Nanobody mutations at the surface of a DUF596 domain-containing protein

This site on a DUF596 domain-containing protein from Enterobacterales poses a mixed chemical problem. Aromatic and aliphatic side chains lie near charged groups and exposed backbone, so a binder must cover nonpolar surface while compensating polar groups for the water they lose. All structures and binding effects here are computed and await experimental testing.

Target sequence: MLTEQQYMERKDTLEGLSMGNLWKNIDPDSVDGRKTLSFDEEKDIFLWFLHQLLSDGTARLASNDVFLPGTVEEQINNFKNVFPKNQDEMDAGAFDGYWFLTEKCPGGIVWIHEDGYQDWT

Starting nanobody: QWQLVESGGGLVQAGGSLRLSCTASGFISRGIPSGWYRQTAGNEREWVAFIHGGGSTNYADSVKGRFTISRDNAKNTVYLQMNSLKPEDTAVYYCATLNSAAVRVSSWGQGTPVTVSS

Structure prediction before any mutation:
């Protein structure tokens, strides 16, 4: 998983991105995007990162203009239960991260700014 | 509710060019992912091109190098520039704006037909 410093750096760098772009950019050790992690390793880092964003209030999850119900743990578990099993499912017939735009994805990320401004992705 | 209107289709000879437009009737905030799809008779709708919130793009292999997707946020419009058209590109072209956090456009418009003659 990411160290606290890596988390803070990635949070600042990735602010405002959609879930699919967050997924594509989650690997902290990537140079030029050539480092190879397994799909399951990327999934674990991604879900951990999402959990931290939700837990510290940096982001919330929403669908159809409505914030998702339940605790952070419940929302993350819902993602784990439906998450793509492999890269082919993540591509969903299009491109890396397209699954996050399909009806199978429970929601998208809303970035919460200090002044209360919300960036709905 | 948003409505998407596709335009720019028509009849063109192989090797020709067309530019499709997709204009939203509502507000499109910066960074809304958008895509073009096409459908031939008797087949499922297939993805053609996609433009992400940050402006990066993806293309189906069959159109890579020939088609270009772009966006003009001031006009709430997404474009598909189609060059070096082939008869295999004949289809009805649809656009969609997809957003997993906000209400997304849930319906496909009537599309804009493109016919490429040999």
């Amino acid at each position: 998983m990411l160290t606290e410093q890596q988390y803070m750096e990635r949070k600042d760098t990735l602010e405002g991105l959609s879930m699919g772009n967050l997924w594509k950019n989650i690997d902290p050790d990537s140079v030029d995007g050539r480092k190879t992690l397994s799909f399951d390793e990327e999934k674990d880092i991604f879900l951990w990162f999402l959990h931290q964003l939700l837990s510290d209030g940096t982001a919330r999850l929403a669908s159809n203009d409505v914030f998702l119900p339940g605790t952070v743990e419940e929302q993350i578990n819902n993602f784990k239960n439906v998450f793509p099993k492999n890269q082919d499912e993540m591509d969903a017939g299009a491109f890396d991260g397209y699954w996050f735009l399909t009806e199978k994805c429970p929601g998208g990320i809303v970035w919460i700014h200090e002044d209360g401004y919300q960036d709905w992705t | 509710q948003w409505q998407l209107v596709e335009s720019g289709g028509g009849l063109v000879q192989a090797g020709g060019s067309l530019r499709l437009s997709c204009t939203a009737s509502g507000f499109i905030s910066r960074g809304i992912p958008s895509g073009w799809y096409r459908q031939t008779a008797g087949n499922e709708r297939e993805w053609v091109a996609f433009i992400h919130g940050g402006g990066s793009t993806n293309y189906a292999d069959s159109v890579k190098g020939r088609f270009t997707i772009s966006r003009d946020n001031a006009k709430n419009t997404v474009y598909l520039q189609m060059n070096s058209l082939k008869p295999e590109d004949t289809a009805v072209y649809y656009c969609a704006t997809l957003n997993s956090a906000a209400v997304r456009v849930s319906s496909w418009g009537q599309g804009t037909p493109v016919t490429v003659s040999s």

Numbering is sequential along each chain, not by an antibody scheme. Each round mutates the current lead, initially the starting nanobody, and is compared with it.

Round 1 changes serine 100 to tyrosine in the binder's CDR3, where the serine forms a backbone-to-backbone hydrogen bond with target Gly108. The variant ranks lower and is dropped. It has no reliable modelled pose, so crowding by the large ring is only a possible cause.

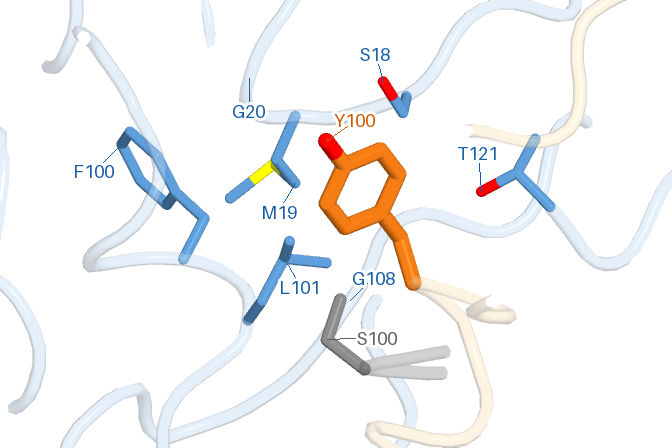
Serine 100 to tyrosine near target Phe100, Leu101, Gly108 and Thr121, with the old side chain gray, the new one orange and target residues blue. Throughout, dashed lines are the polar contacts of just the one model drawn; a bond that most other predictions lack is treated as absent in the text.

Round 2 changes asparagine 58 to lysine in CDR2, replacing a residue that rests against target Phe95. Computed binding goes down, and Asn58 stays. The new contacts cannot be assigned, but a long, charged chain may suit this aromatic neighbor less than a compact amide does.

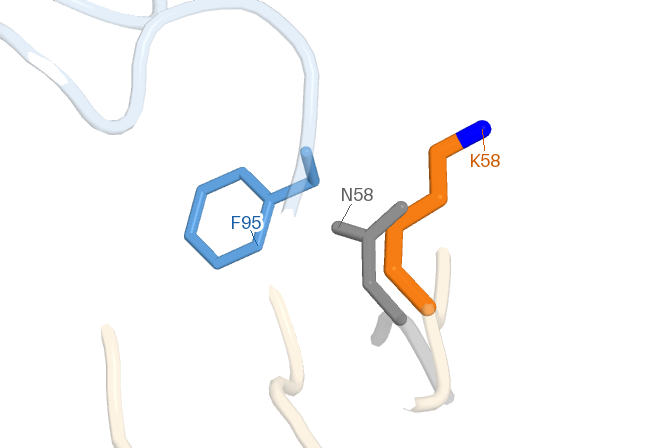
Asparagine 58 to lysine beside target Phe95.

Round 3 combines glycine 54 to asparagine in CDR2 with serine 100 to glycine. Gly54 has no consistent contact, while Ser100 bonds to target Gly108. The pair is predicted to bind far better and becomes the current lead. Asn54 only grazes target Asn21, and Gly100 keeps the backbone bond. Elsewhere, binder Tyr37 now packs against target Tyr98. Glycine may let CDR3 settle with less strain, although neither mutation is tested alone.

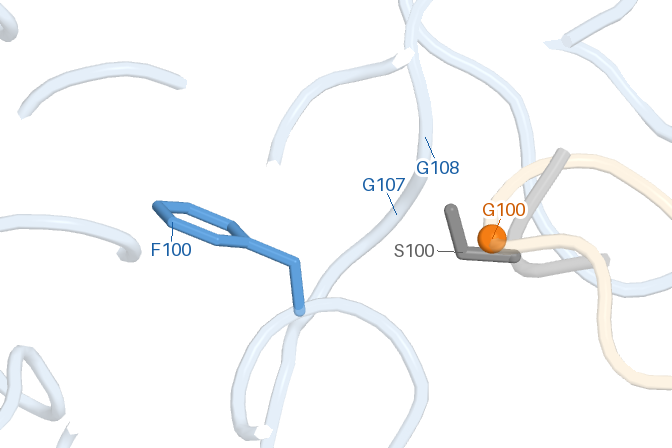
Serine 100 to glycine with target Phe100, Gly107 and Gly108.

Round 4 pairs asparagine 99 to serine with alanine 101 to serine in CDR3. Asn99 lies against target Thr121 and bonds to its backbone. Ala101 sits among target Ala62, Gly108 and Trp120, with backbone bonds to Asn64 and Asp65. Computed binding goes up, and both mutations are carried forward. Ser99 retains the Thr121 bond, while Ser101 preserves alanine's contacts and adds hydrogen bonds to the Thr121 backbone. Binder Tyr37 loses its packing against target Tyr98. Either mutation could account for the gain.

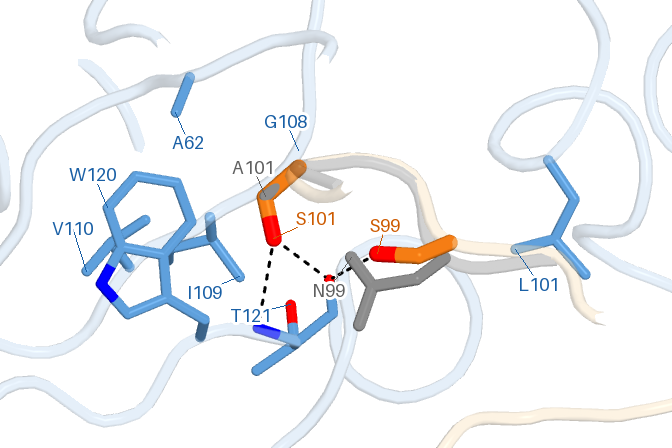
Asparagine 99 to serine and alanine 101 to serine among target Ala62, Gly108, Trp120 and Thr121.

Round 5 changes serine 101 to glycine, removing the side chain nestled against target Ala62, Gly108 and Trp120. This variant ranks far lower and is set aside. Gly101 makes only glancing contacts, and binder Leu98, Ser99 and Val103 lose interactions, though Ala102 and Arg104 gain some. A side chain here probably both fills space and steadies the loop.

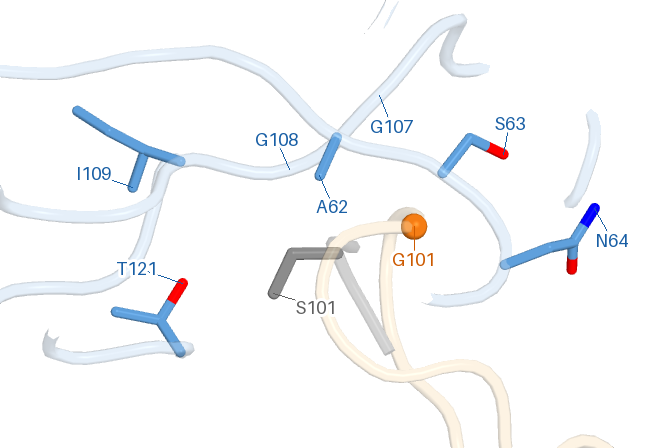
Serine 101 to glycine near target Ala62, Ser63, Asn64 and Gly108.

Round 6 changes valine 103 to threonine in CDR3. The valine leans on target Asn64 and Asp65, and its backbone bonds to Asp65. Computed binding is about level, so Val103 remains. Thr103 keeps the backbone bond and trades the packing for a side-chain hydrogen bond to Asp65, apparently an even exchange.

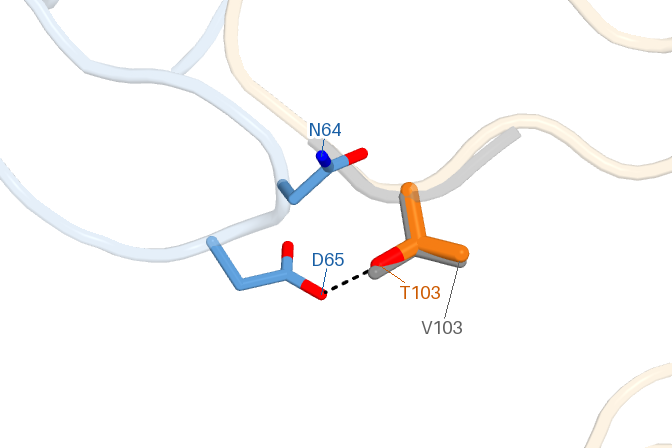
Valine 103 to threonine beside target Asn64 and Asp65.

Round 7 changes alanine 102 to asparagine, at a CDR3 position that only brushes target Asn64, Asp65 and Thr121. The variant is predicted to bind better and becomes the current lead. Asn102 hydrogen-bonds to target Asp65 and lies against Trp120. Its longer side chain, with an amide that can donate to a carboxylate, likely reaches partners that a methyl group cannot.

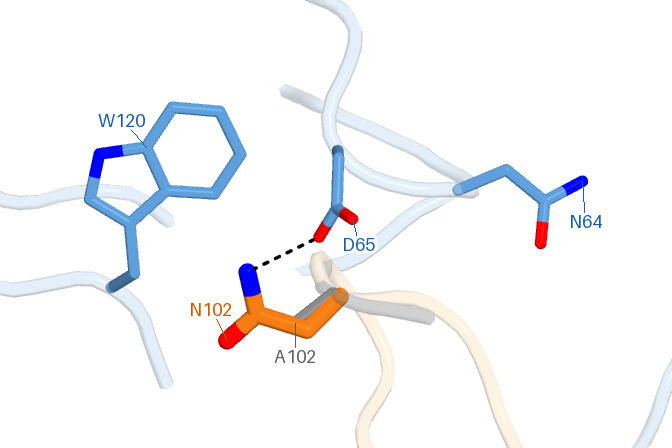
Alanine 102 to asparagine with target Asn64, Asp65 and Trp120.

Round 8 combines asparagine 58 to lysine with valine 103 to serine, altering the residues that meet target Phe95 and the Asn64–Asp65 loop, respectively. Computed binding goes down sharply, and neither is kept. No dependable pose is available to explain the loss. Lysine is already unfavorable alone, and the serine's share is unknown.

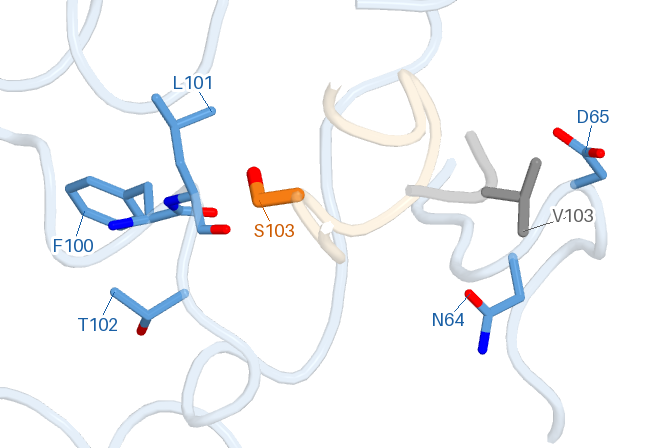
Valine 103 to serine near target Asn64 and Asp65, with the variant laid onto the earlier design's pose.

Round 9 changes arginine 104 to histidine in CDR3. The arginine side chain bonds to the backbone of target Leu101 and Thr102. The variant ranks far lower, so Arg104 stays. His104 loses those bonds and instead links through its own backbone to target Asn64. Histidine is probably too short to reach the carbonyls that arginine engages.

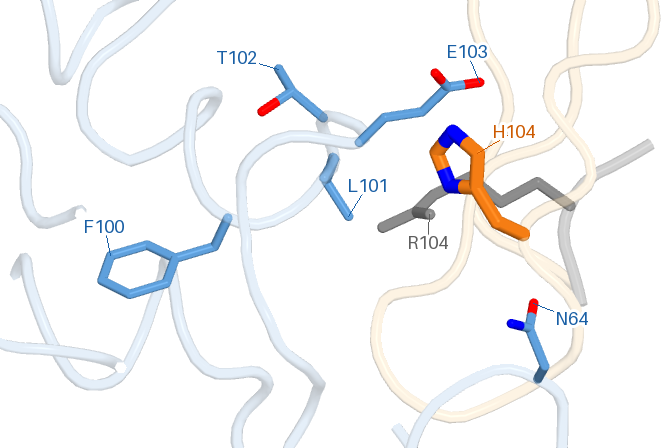
Arginine 104 to histidine near target Asn64, Leu101 and Thr102.

Round 10 repeats serine 101 to glycine, now with binder Asn102 alongside. The serine still contacts target Ala62, Gly108 and Trp120 and bonds to Asn64, Asp65 and Thr121. The variant is predicted to bind far worse and is discarded. Gly101 merely skims target Gly107 and Gly108, while binder Ser99, Gly100 and Val103 lose hydrogen bonds. Asn102 seemingly cannot make up for the missing anchor.

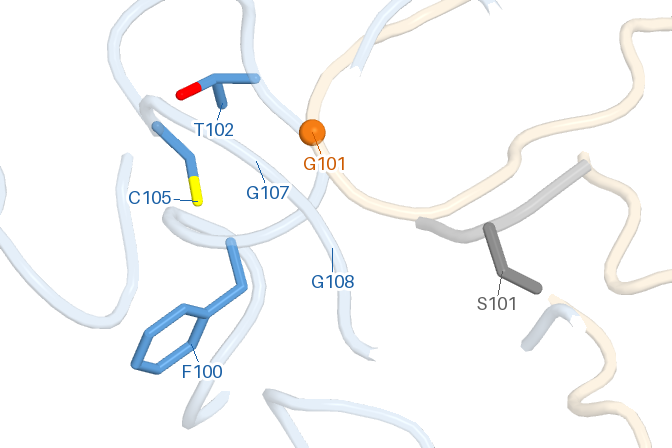
Serine 101 to glycine near target Gly107 and Gly108, with the old binder laid onto the new pose.

Round 11 joins asparagine 58 to tyrosine with serine 101 to alanine. Asn58 touches target Phe95, while Ser101 sits by Ala62, Gly108 and Trp120 and bonds to Thr121. Computed binding goes down steeply, leaving the current lead in place. Tyr58 keeps the Phe95 contact and bonds to target Lys24, while Ala101 loses only the hydroxyl's bond. Binder His52 leaves target Phe95 for Ser18 and Asn21, and binder Arg104 gains packing against target Thr102. The CDR2 rearrangement may be costly, but this round cannot separate the mutations.

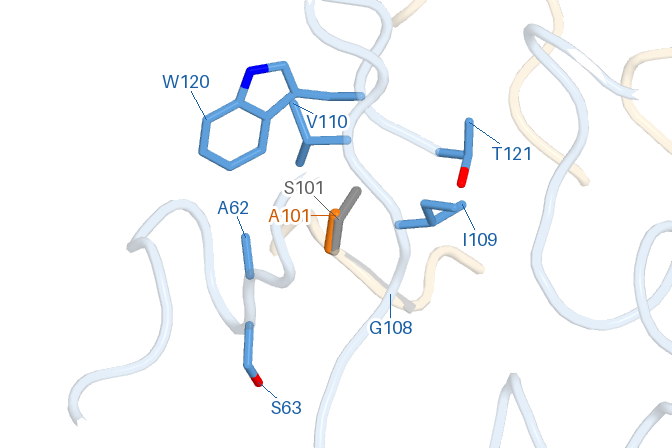
Serine 101 to alanine among target Ala62, Gly108, Trp120 and Thr121.

Round 12 changes phenylalanine 50 to tyrosine and asparagine 54 to serine, both in CDR2. Phe50 presses against target Phe95 and Leu101, whereas Asn54 lightly touches Leu17 and Asn21. The pair ranks far lower and is dropped. Its pose is uncertain. Burying a hydroxyl among nonpolar groups is a plausible penalty, though Ser54 may also contribute.

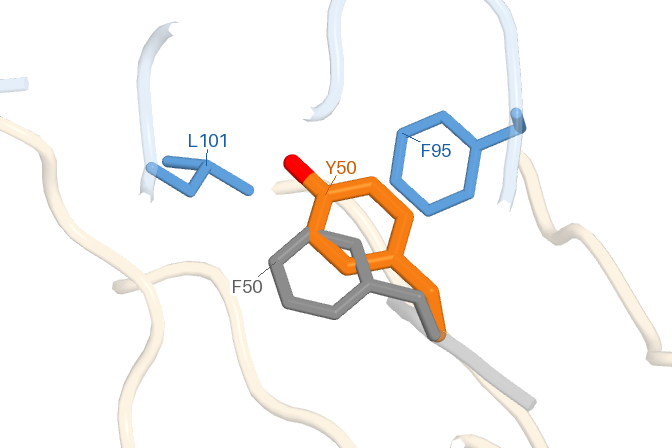
Phenylalanine 50 to tyrosine beside target Phe95 and Leu101.

Round 13 changes arginine 104 to phenylalanine, replacing the donor to the backbone of target Leu101 and Thr102. The variant is predicted to bind far worse and is not kept. Phe104 rests on target Thr102, but the pose shifts: binder Leu98 leaves target Tyr98, and binder Ser99 and Gly100 lose hydrogen bonds. As with histidine, a ring seems a poor substitute for a long, flexible donor.

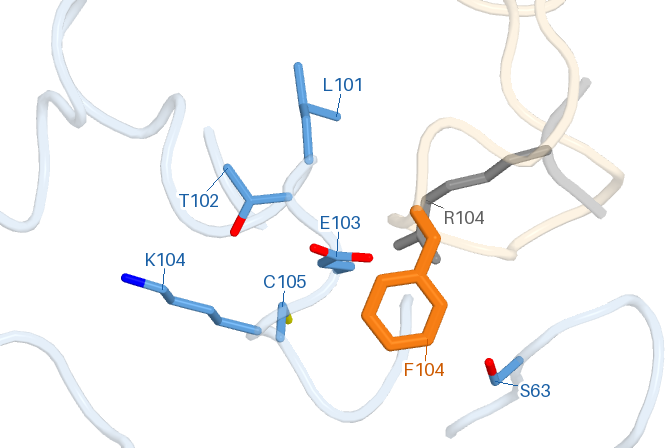
Arginine 104 to phenylalanine near target Leu101, Thr102 and Glu103, with the old binder laid onto the new pose.

Round 14 combines asparagine 58 to histidine with valine 103 to asparagine. Asn58 contacts target Phe95, and Val103 contacts target Asn64 and Asp65. Computed binding goes down by a large margin, and both are discarded. His58 keeps the Phe95 contact and engages target Lys24, and binder Arg104 gains a bond to the backbone of target Cys105. Asn103, however, scarcely reaches Asn64 and Asp65. That loosening may matter, but either mutation could be responsible.

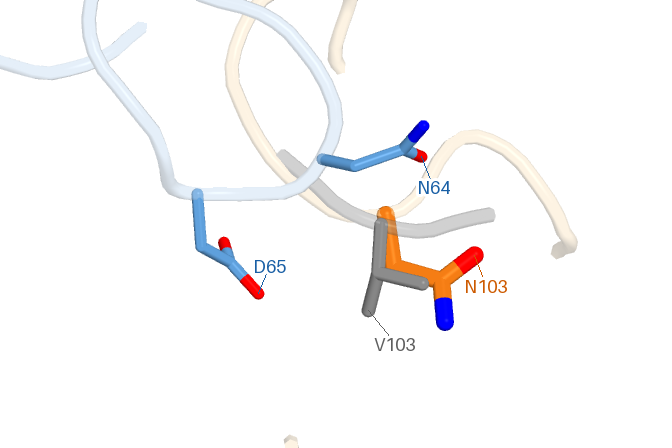
Valine 103 to asparagine beside target Asn64 and Asp65.

Round 15 changes serine 101 to asparagine, enlarging the residue enclosed by target Ala62, Gly108 and Trp120. The variant ranks far lower and is set aside. Asn101 reaches target Val110 and bonds to the Ile109 backbone, but forfeits the backbone bonds to Asn64, Asp65 and Thr121. Binder Val103 also loses its bond to Asp65. The extra bulk probably pushes the loop out of register.

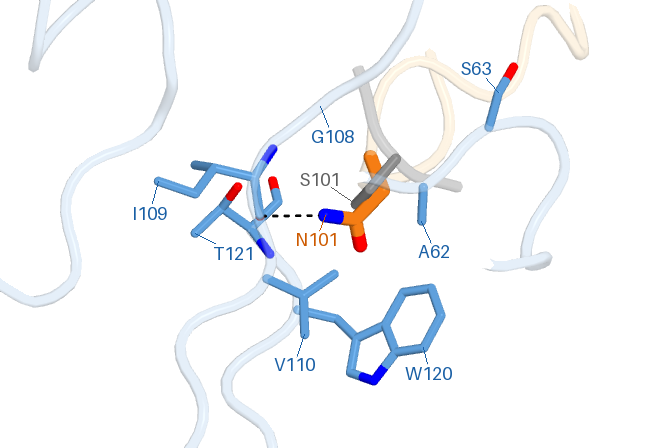
Serine 101 to asparagine among target Ala62, Ile109, Val110 and Trp120.

Round 16 changes serine 101 to alanine alone, removing the hydroxyl that bonds to the backbone of target Thr121. Computed binding goes up, and the variant becomes the current lead. Ala101 retains the packing and backbone bonds. In CDR1, Ser29 now bonds to target Asp119, Ile32 meets target Thr121 and Pro33 meets target Leu101, although binder Leu98 leaves target Tyr98. A methyl group may fill the space without the cost of burying a hydroxyl. In hindsight, this suggests that Ser99 drives the gain in round 4 and Tyr58 the loss in round 11.

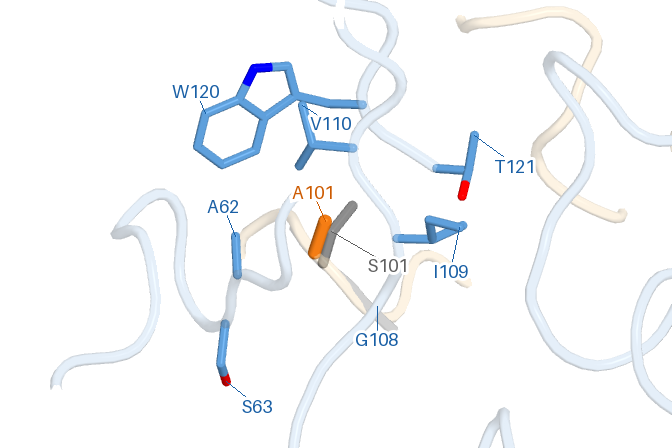
Serine 101 to alanine with target Ala62, Gly108, Trp120 and Thr121.

The round 16 design ranks highest overall and is predicted to bind far better than the start, with a confidently modelled interface. It carries glycine 54 to asparagine, asparagine 99 to serine, serine 100 to glycine and alanine 102 to asparagine.

Final nanobody: QWQLVESGGGLVQAGGSLRLSCTASGFISRGIPSGWYRQTAGNEREWVAFIHGNGSTNYADSVKGRFTISRDNAKNTVYLQMNSLKPEDTAVYYCATLSGANVRVSSWGQGTPVTVSS

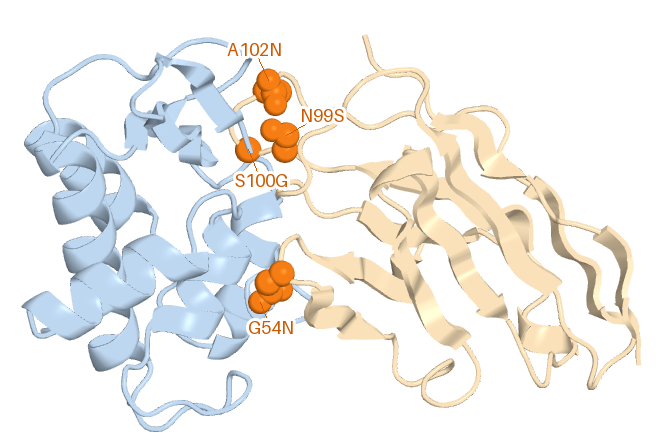
The whole final complex, with the target pale blue, the binder pale orange and side chains that differ from the start as orange spheres.

The predictions favor a binder whose CDR3 backbone pairs closely with target Asn64, Asp65, Gly108 and Thr121. Small residues suit this stretch: serine at 99, glycine at 100 and alanine at 101, which fits against target Ala62 and Trp120. Next come an amide at 102 for target Asp65, valine or threonine at 103, and arginine at 104 to reach the backbone of target Leu101.

They also favor keeping binder Tyr37, Trp47, Phe50 and His52 around target Phe95 and Tyr98, with a compact Asn58 alongside, although none of these aromatic residues is tested alone. In the final model, binder Asn54 adds contacts with target Leu17 and Asn21. The predictions argue against bulk at binder position 100, glycine or asparagine at 101, rings at 104 and lysine at 58. Less certainly, they disfavor rings at 58 and a hydroxyl at 50. A new hydrogen bond appears to be worth little when it disturbs the existing fit.